Side-chain substitutions in a minibinder against a response regulator

The target is a two-component response regulator from Alphaproteobacteria, or possibly one domain of it.

Target sequence: MRKRGRVLVVEDEFLISMLTEDMLDNLGFEITTVAATLGEGLAAARDADVDVAVLDINLRGDTSYPIAEMLLARGIPFVFTSGYGKTGIDPRYAEAQVLQKPFTEQSLDAAISRSVNARGDGDYLAFKRPDE

Starting binder sequence: SPSPAAIGKLFIKIGMLLIKFIDESDNEEQKALAQAAINVLQEFSEILKPTGLTDEQLAEAIRRTAGYVSGLPEDVQREFAEEVERVL

Modelled complex:
Amino acid sequence: MRKRGRVLVVEDEFLISMLTEDMLDNLGFEITTVAATLGEGLAAARDADVDVAVLDINLRGDTSYPIAEMLLARGIPFVFTSGYGKTGIDPRYAEAQVLQKPFTEQSLDAAISRSVNARGDGDYLAFKRPDE
Amino acid sequence: SPSPAAIGKLFIKIGMLLIKFIDESDNEEQKALAQAAINVLQEFSEILKPTGLTDEQLAEAIRRTAGYVSGLPEDVQREFAEEVERVL
């Protein structure tokens, strides 16, 4: 029973949340903390004991950027997910992993691995901090 | 009548089948059909979450999804039918 870590999932669409959780379980991650709103996501980003996060950019009219900001402050790597046909991202997050929906278990694994490896080798926050 | 948990598992199985097809196919028309089927499942999942589905709602979800799946290759149609029969 080796777990690859704990994952925060922030996703307001229930089918997508169920699919993402199933993929993460198959990939060997621990049962995730799941947030469906900006408020829930902010609380989780502040308090939850997680190793990586998967963040939908759009949460029913809000963006998840405040959640991403809190995760950066805590040094927690993350992957954005983007809705079908959507392409823009705030320049602050130009180097973040962005995964286009619909995504596969394999593409999710690759995106998480790249985000985590960037943290481990050159610390994701370290590259961000020079802009403070 | 299948439980809300069993319906959720069905939606996950069908969703994963359709995502795999979209990832592996070069046929844009068929990929659009697969995406439309996913959108039907997404619509009904929003009902499933708070209350579960009645038998009539589940049948409607399956019928609408099958309408799109009928335009996909035979092996995808067969896998879809197998998953539905496992629950119903």

None of these binders has been made or tested, and all structures and binding effects are predictions.

The first variant combines G15A and E28P. Binder Gly15 grazes target Leu19, while Glu28 makes no lasting contact. Predicted binding is improved, and the variant becomes the incumbent. Ala15, in the first helix, rests against target Leu15 and Leu19, while Pro28 stays clear of the target. The added methyl probably fills a hydrophobic gap and favors the helix, although its effect is not isolated.

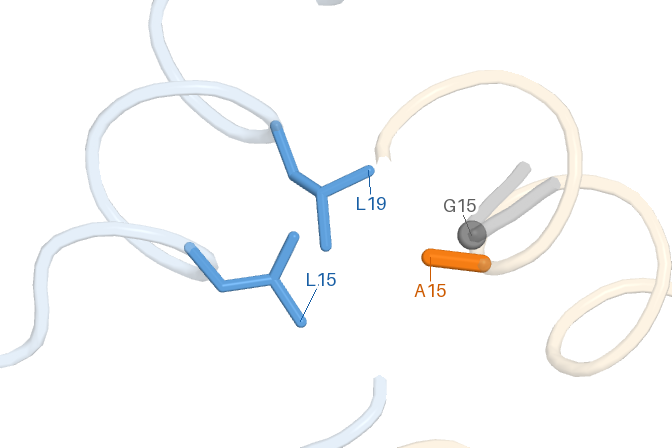
G15A beside target Leu15 and Leu19, with the old side chain gray, the new one orange and target residues blue. Each close-up shows one of several predicted models, with close polar atoms joined by dashes; the text follows the consensus of the predictions, so the two can differ.

I38L and L41I exchange isomers at two second-helix positions that lightly touch target Leu15. The pair is predicted to be strongly deleterious. No reliable binding mode emerges, and such light contacts do not explain why.

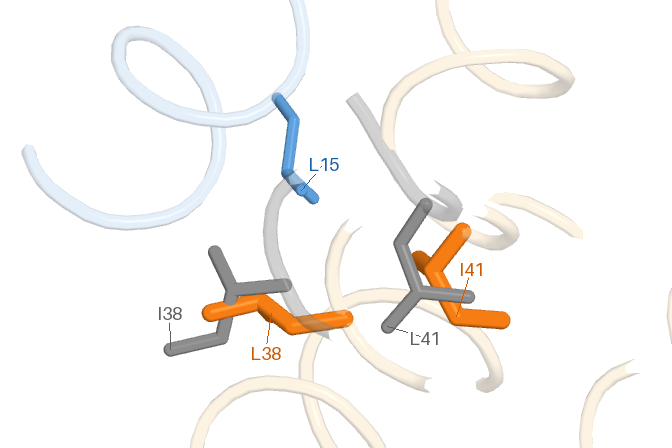
L41I and I38L with target Leu15.

Q35M and V87F alter a second-helix glutamine that skims target Pro102 and a fourth-helix valine with no persistent target contact. The modelled interaction gets stronger, and both mutations enter the incumbent. Met35 lies against target Tyr84 and Pro102, whose rings plausibly suit its flexible, nonpolar chain. Phe87 gains no contact but could contribute through the fold.

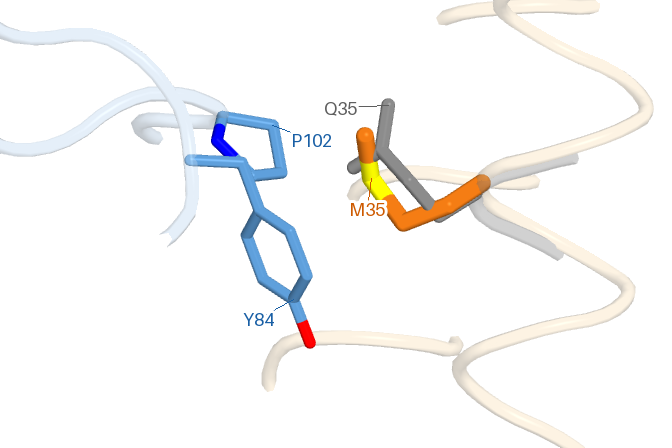
Q35M with target Tyr84 and Pro102.

D23S and M35N shorten that methionine and binder Asp23, which sits against target Thr104. This variant is predicted to bind much more weakly. Ser23 only brushes Thr104, and Asn35 loses Tyr84 and hardly reaches Pro102. Both side chains may be too short for this patch.

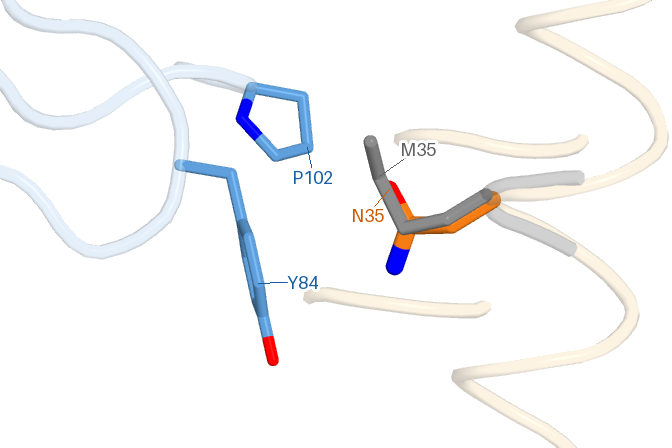
M35N with target Tyr84 and Pro102.

D23N revisits the contact with target Thr104, together with E46Y. Binder Glu46, in the second helix, forms a salt bridge with target Arg60 and a hydrogen bond to the backbone of target Phe14. Predicted binding is sharply reduced. Tyr46 makes neither bond, merely grazing target Asp12, Glu13 and Arg60. Asn23 skims target Pro102 and Thr104, and binder Ile19 loses Thr104. Removing two well-placed carboxylates is a likely cause.

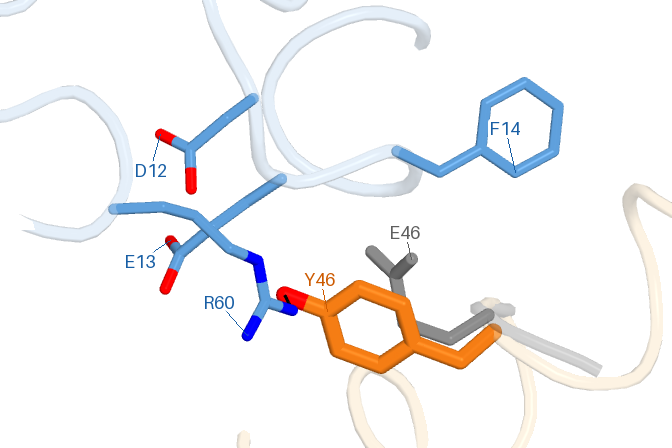
E46Y with target Asp12, Glu13, Phe14 and Arg60.

A15F and Q42K replace the alanine beside target Leu15 and Leu19, and a glutamine that contacts target Glu13 and Leu15 and hydrogen-bonds to the latter's backbone. Together they are predicted to destabilize the complex severely. The binder cannot be placed with confidence. Phenylalanine may overfill the space at position 15, and lysine may be unable to reproduce the amide's hydrogen bond.

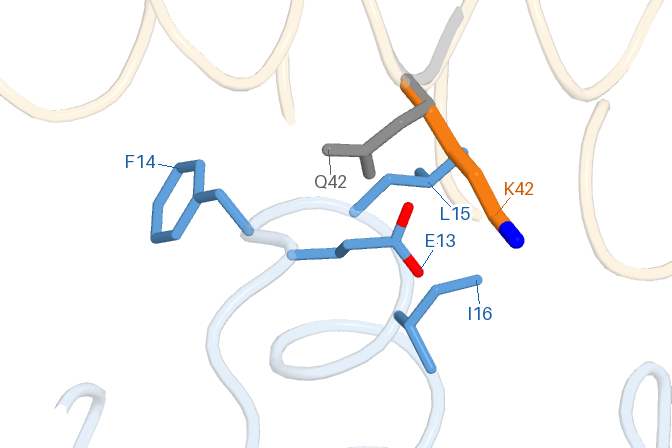
Q42K near target Glu13, Phe14, Leu15 and Ile16, with the variant superimposed on the earlier design's pose.

In F11K with K49M, the original binder residues are a phenylalanine just touching target Leu15 and a lysine lying against target Phe14. The modelled interaction becomes far weaker. With no dependable complex to inspect, one can only suggest that a charge at position 11 disturbs hydrophobic packing.

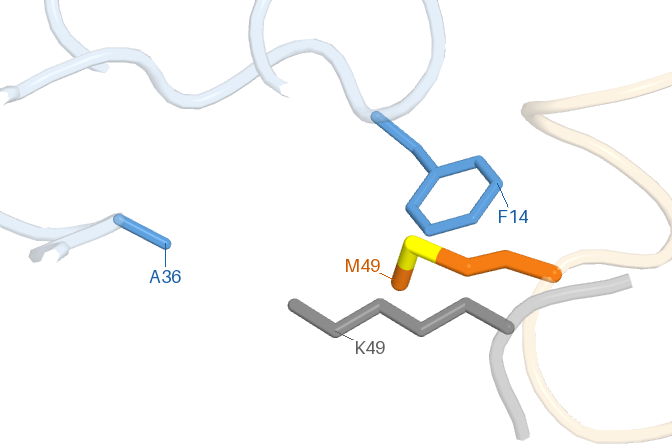
K49M with target Phe14 and Ala36.

S45F and E46W change neighbors in the second helix. Ser45 contacts target Phe14 and Leu15 and hydrogen-bonds to the Leu15 backbone, while Glu46 bonds to target Phe14 and Arg60. Predicted binding is greatly reduced. The binder's position becomes uncertain, perhaps because two large rings crowd a close approach to the target backbone while removing its polar partners.

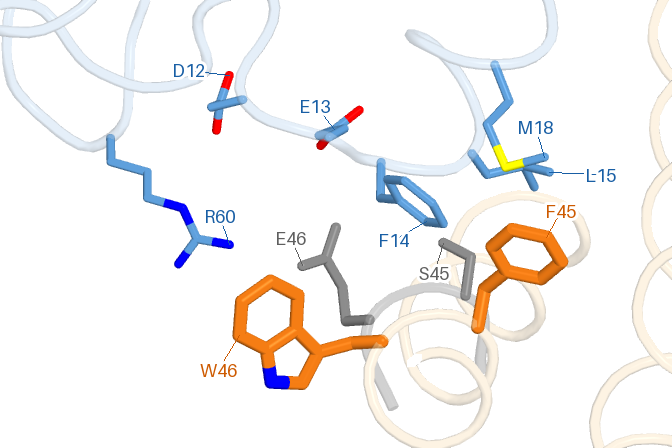
S45F and E46W with target Asp12, Glu13, Phe14, Leu15, Met18 and Arg60.

P2A and M16R replace a loop proline without steady target contact and a first-helix methionine resting on target Leu19 and Met23. The combination is predicted to stabilize the complex and becomes the incumbent. Arg16 gives up Met23 but keeps Leu19 and forms salt bridges with target Asp22 and Glu105. Arginine seems well matched to a hydrophobic patch with an acidic rim, and is the likelier contributor because Ala2 gains no contact.

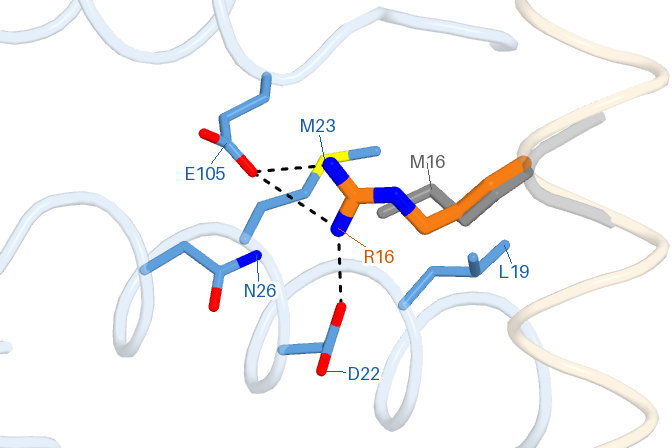
M16R with target Leu19, Asp22, Met23, Asn26 and Glu105.

F11Q and D23Y alter the binder's light contact with target Leu15 and its contact with target Thr104. The changes are predicted to be highly deleterious. Tyr23 nevertheless hydrogen-bonds to the backbone of target Pro102 and meets Phe103 and Thr104, while Gln11 grazes target Leu15 and Met18. Binder Ile19 again loses Thr104. That loss, or the polarity at position 11, may outweigh the new contacts.

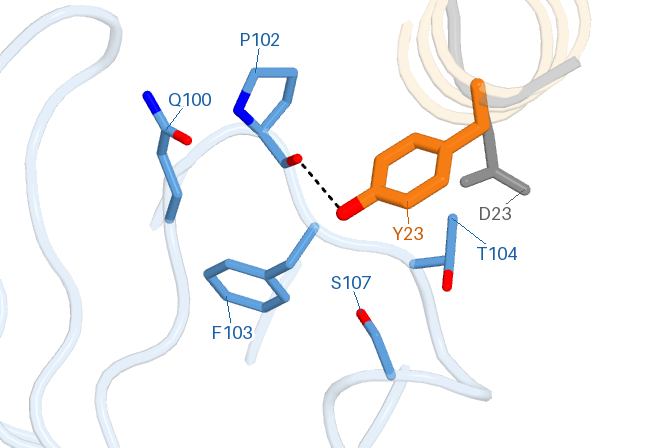
D23Y with target Gln100, Pro102, Phe103, Thr104 and Ser107.

R16Q and I22L replace the arginine bridging target Asp22 and Glu105 and a first-helix isoleucine set against target Pro102. The modelled interaction weakens substantially. Gln16 retains only a hydrogen bond to Asp22, and Leu22 scarcely reaches Pro102. Lost charge pairing and looser packing could both be responsible.

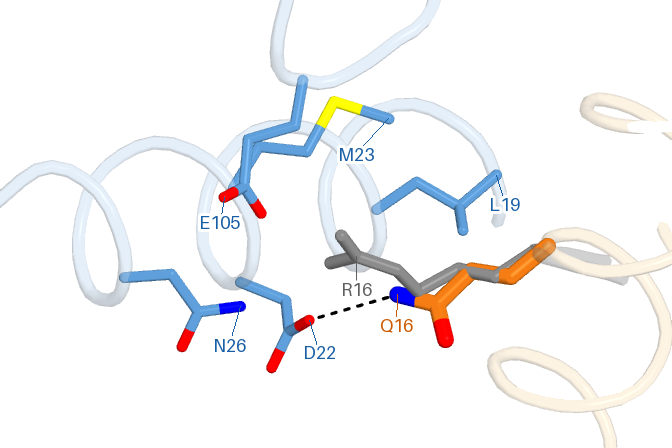
R16Q with target Leu19, Asp22, Met23, Asn26 and Glu105.

I12V trims a first-helix residue touching target Met18, Leu19 and Asp22, while E46L replaces the partner of target Arg60 and the Phe14 backbone. The variant is predicted to bind more weakly. Val12 keeps all three neighbors, but Leu46 only brushes Arg60. Binder Ile19 and Leu48 gain contacts with target Leu19 and Phe14, respectively, which apparently fail to compensate for the glutamate's bonds.

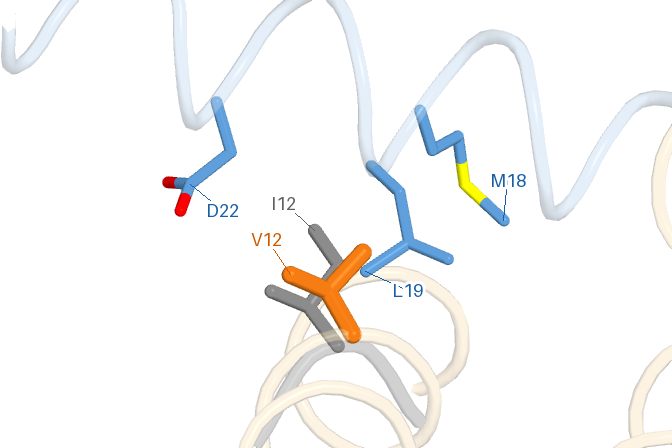
I12V with target Met18, Leu19 and Asp22.

F11L and E46A shrink the phenylalanine near target Leu15 and the same bonded glutamate. Predicted binding is reduced. Leu11 preserves the light contact, whereas Ala46 has no lasting partner, and binder Gln42 loses both target Glu13 and its hydrogen bond to the Leu15 backbone. Glu46 may therefore help hold its neighbors in place.

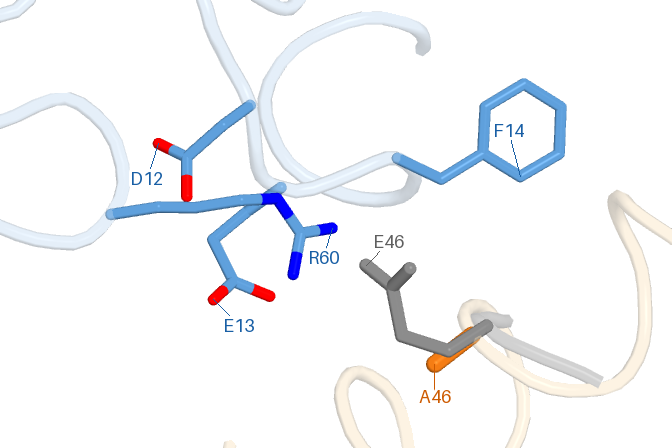
E46A with target Asp12, Glu13, Phe14 and Arg60.

D23S returns alongside I38H, changing residues that contact target Thr104 and, faintly, Leu15. These mutations are predicted to destabilize the complex markedly. Ser23 again just grazes Thr104, His38 skims target Leu15, Ile16 and Leu19, and binder Ile22 loses target Pro102. Histidine may suit those aliphatic neighbors poorly, although the serine could also account for the decline.

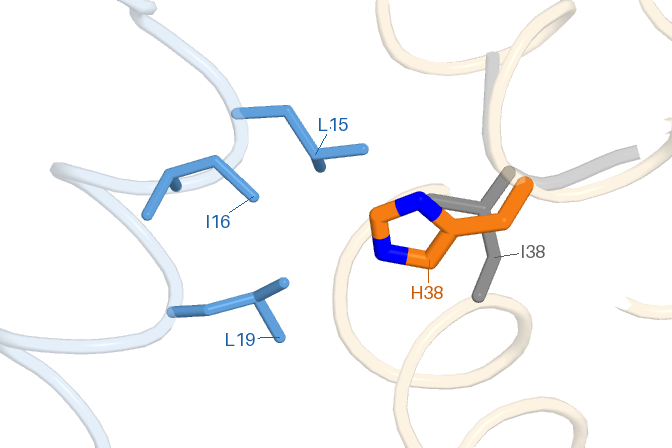
I38H with target Leu15, Ile16 and Leu19.

I12H and E46P replace the isoleucine against target Met18, Leu19 and Asp22 and the glutamate bonded to target Phe14 and Arg60. Much weaker binding is predicted. No credible arrangement is found. Proline probably distorts the second helix besides removing both bonds, and histidine brings polarity to a largely nonpolar site.

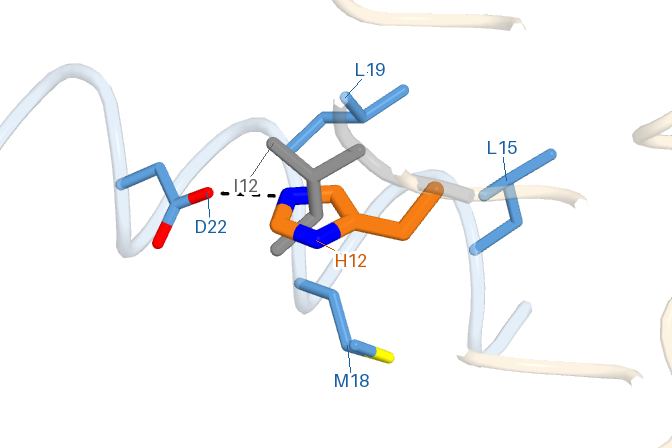
I12H with target Leu15, Met18, Leu19 and Asp22.

M35Q reverts the methionine against target Tyr84 and Pro102, and S45A removes the hydroxyl from the serine bonded to the target Leu15 backbone. The pair is predicted to be about neutral, and the incumbent is retained. Gln35 only grazes Pro102, while Ala45 still contacts target Phe14 and Leu15 without the hydrogen bond. Either both losses are cheap, which would qualify the case for Met35, or alanine's helix preference offsets them.

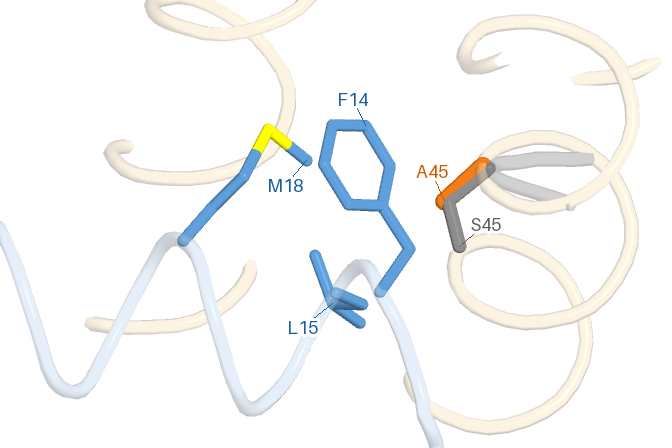
S45A with target Phe14, Leu15 and Met18.

The best design carries P2A, G15A, M16R, E28P, Q35M and V87F. It is predicted to bind much more tightly than the starting binder, with a confidently modelled interface.

Final binder sequence: SASPAAIGKLFIKIARLLIKFIDESDNPEQKALAMAAINVLQEFSEILKPTGLTDEQLAEAIRRTAGYVSGLPEDVQREFAEEVERFL

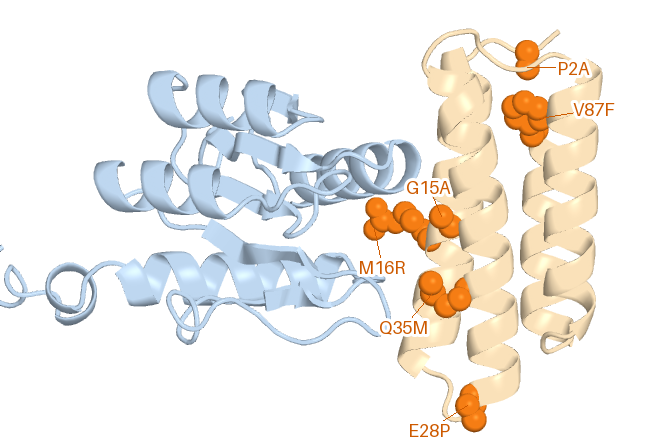
The final complex, with the target pale blue, the binder pale orange and side chains that differ from the start as orange spheres.

The predictions favor a binder that covers the target's hydrophobic surface and pairs with the charges at its edges, though every mutation was assessed alongside another. In the first helix, they favor aliphatic Ile12 and small Ala15 against target Leu15, Met18 and Leu19, with Arg16 reaching target Asp22 and Glu105. Binder Ile19, Ile22 and Asp23 cover target Pro102 and Thr104, and every variant replacing Asp23 is predicted to be far weaker.

In the second helix, they favor Gln42 and Glu46 for the target backbone at Leu15 and Phe14, with the glutamate also pairing with target Arg60. No variant lacking Glu46 matches its incumbent. Binder Lys49 lies against target Phe14, position 45 appears to need a small side chain more than a hydroxyl, and Met35 is a less certain preference. The predictions argue against bulky rings at binder positions 15, 45 and 46, polar replacements at 11, 12 and 38, proline at 46, and the paired isomer swap at 38 and 41.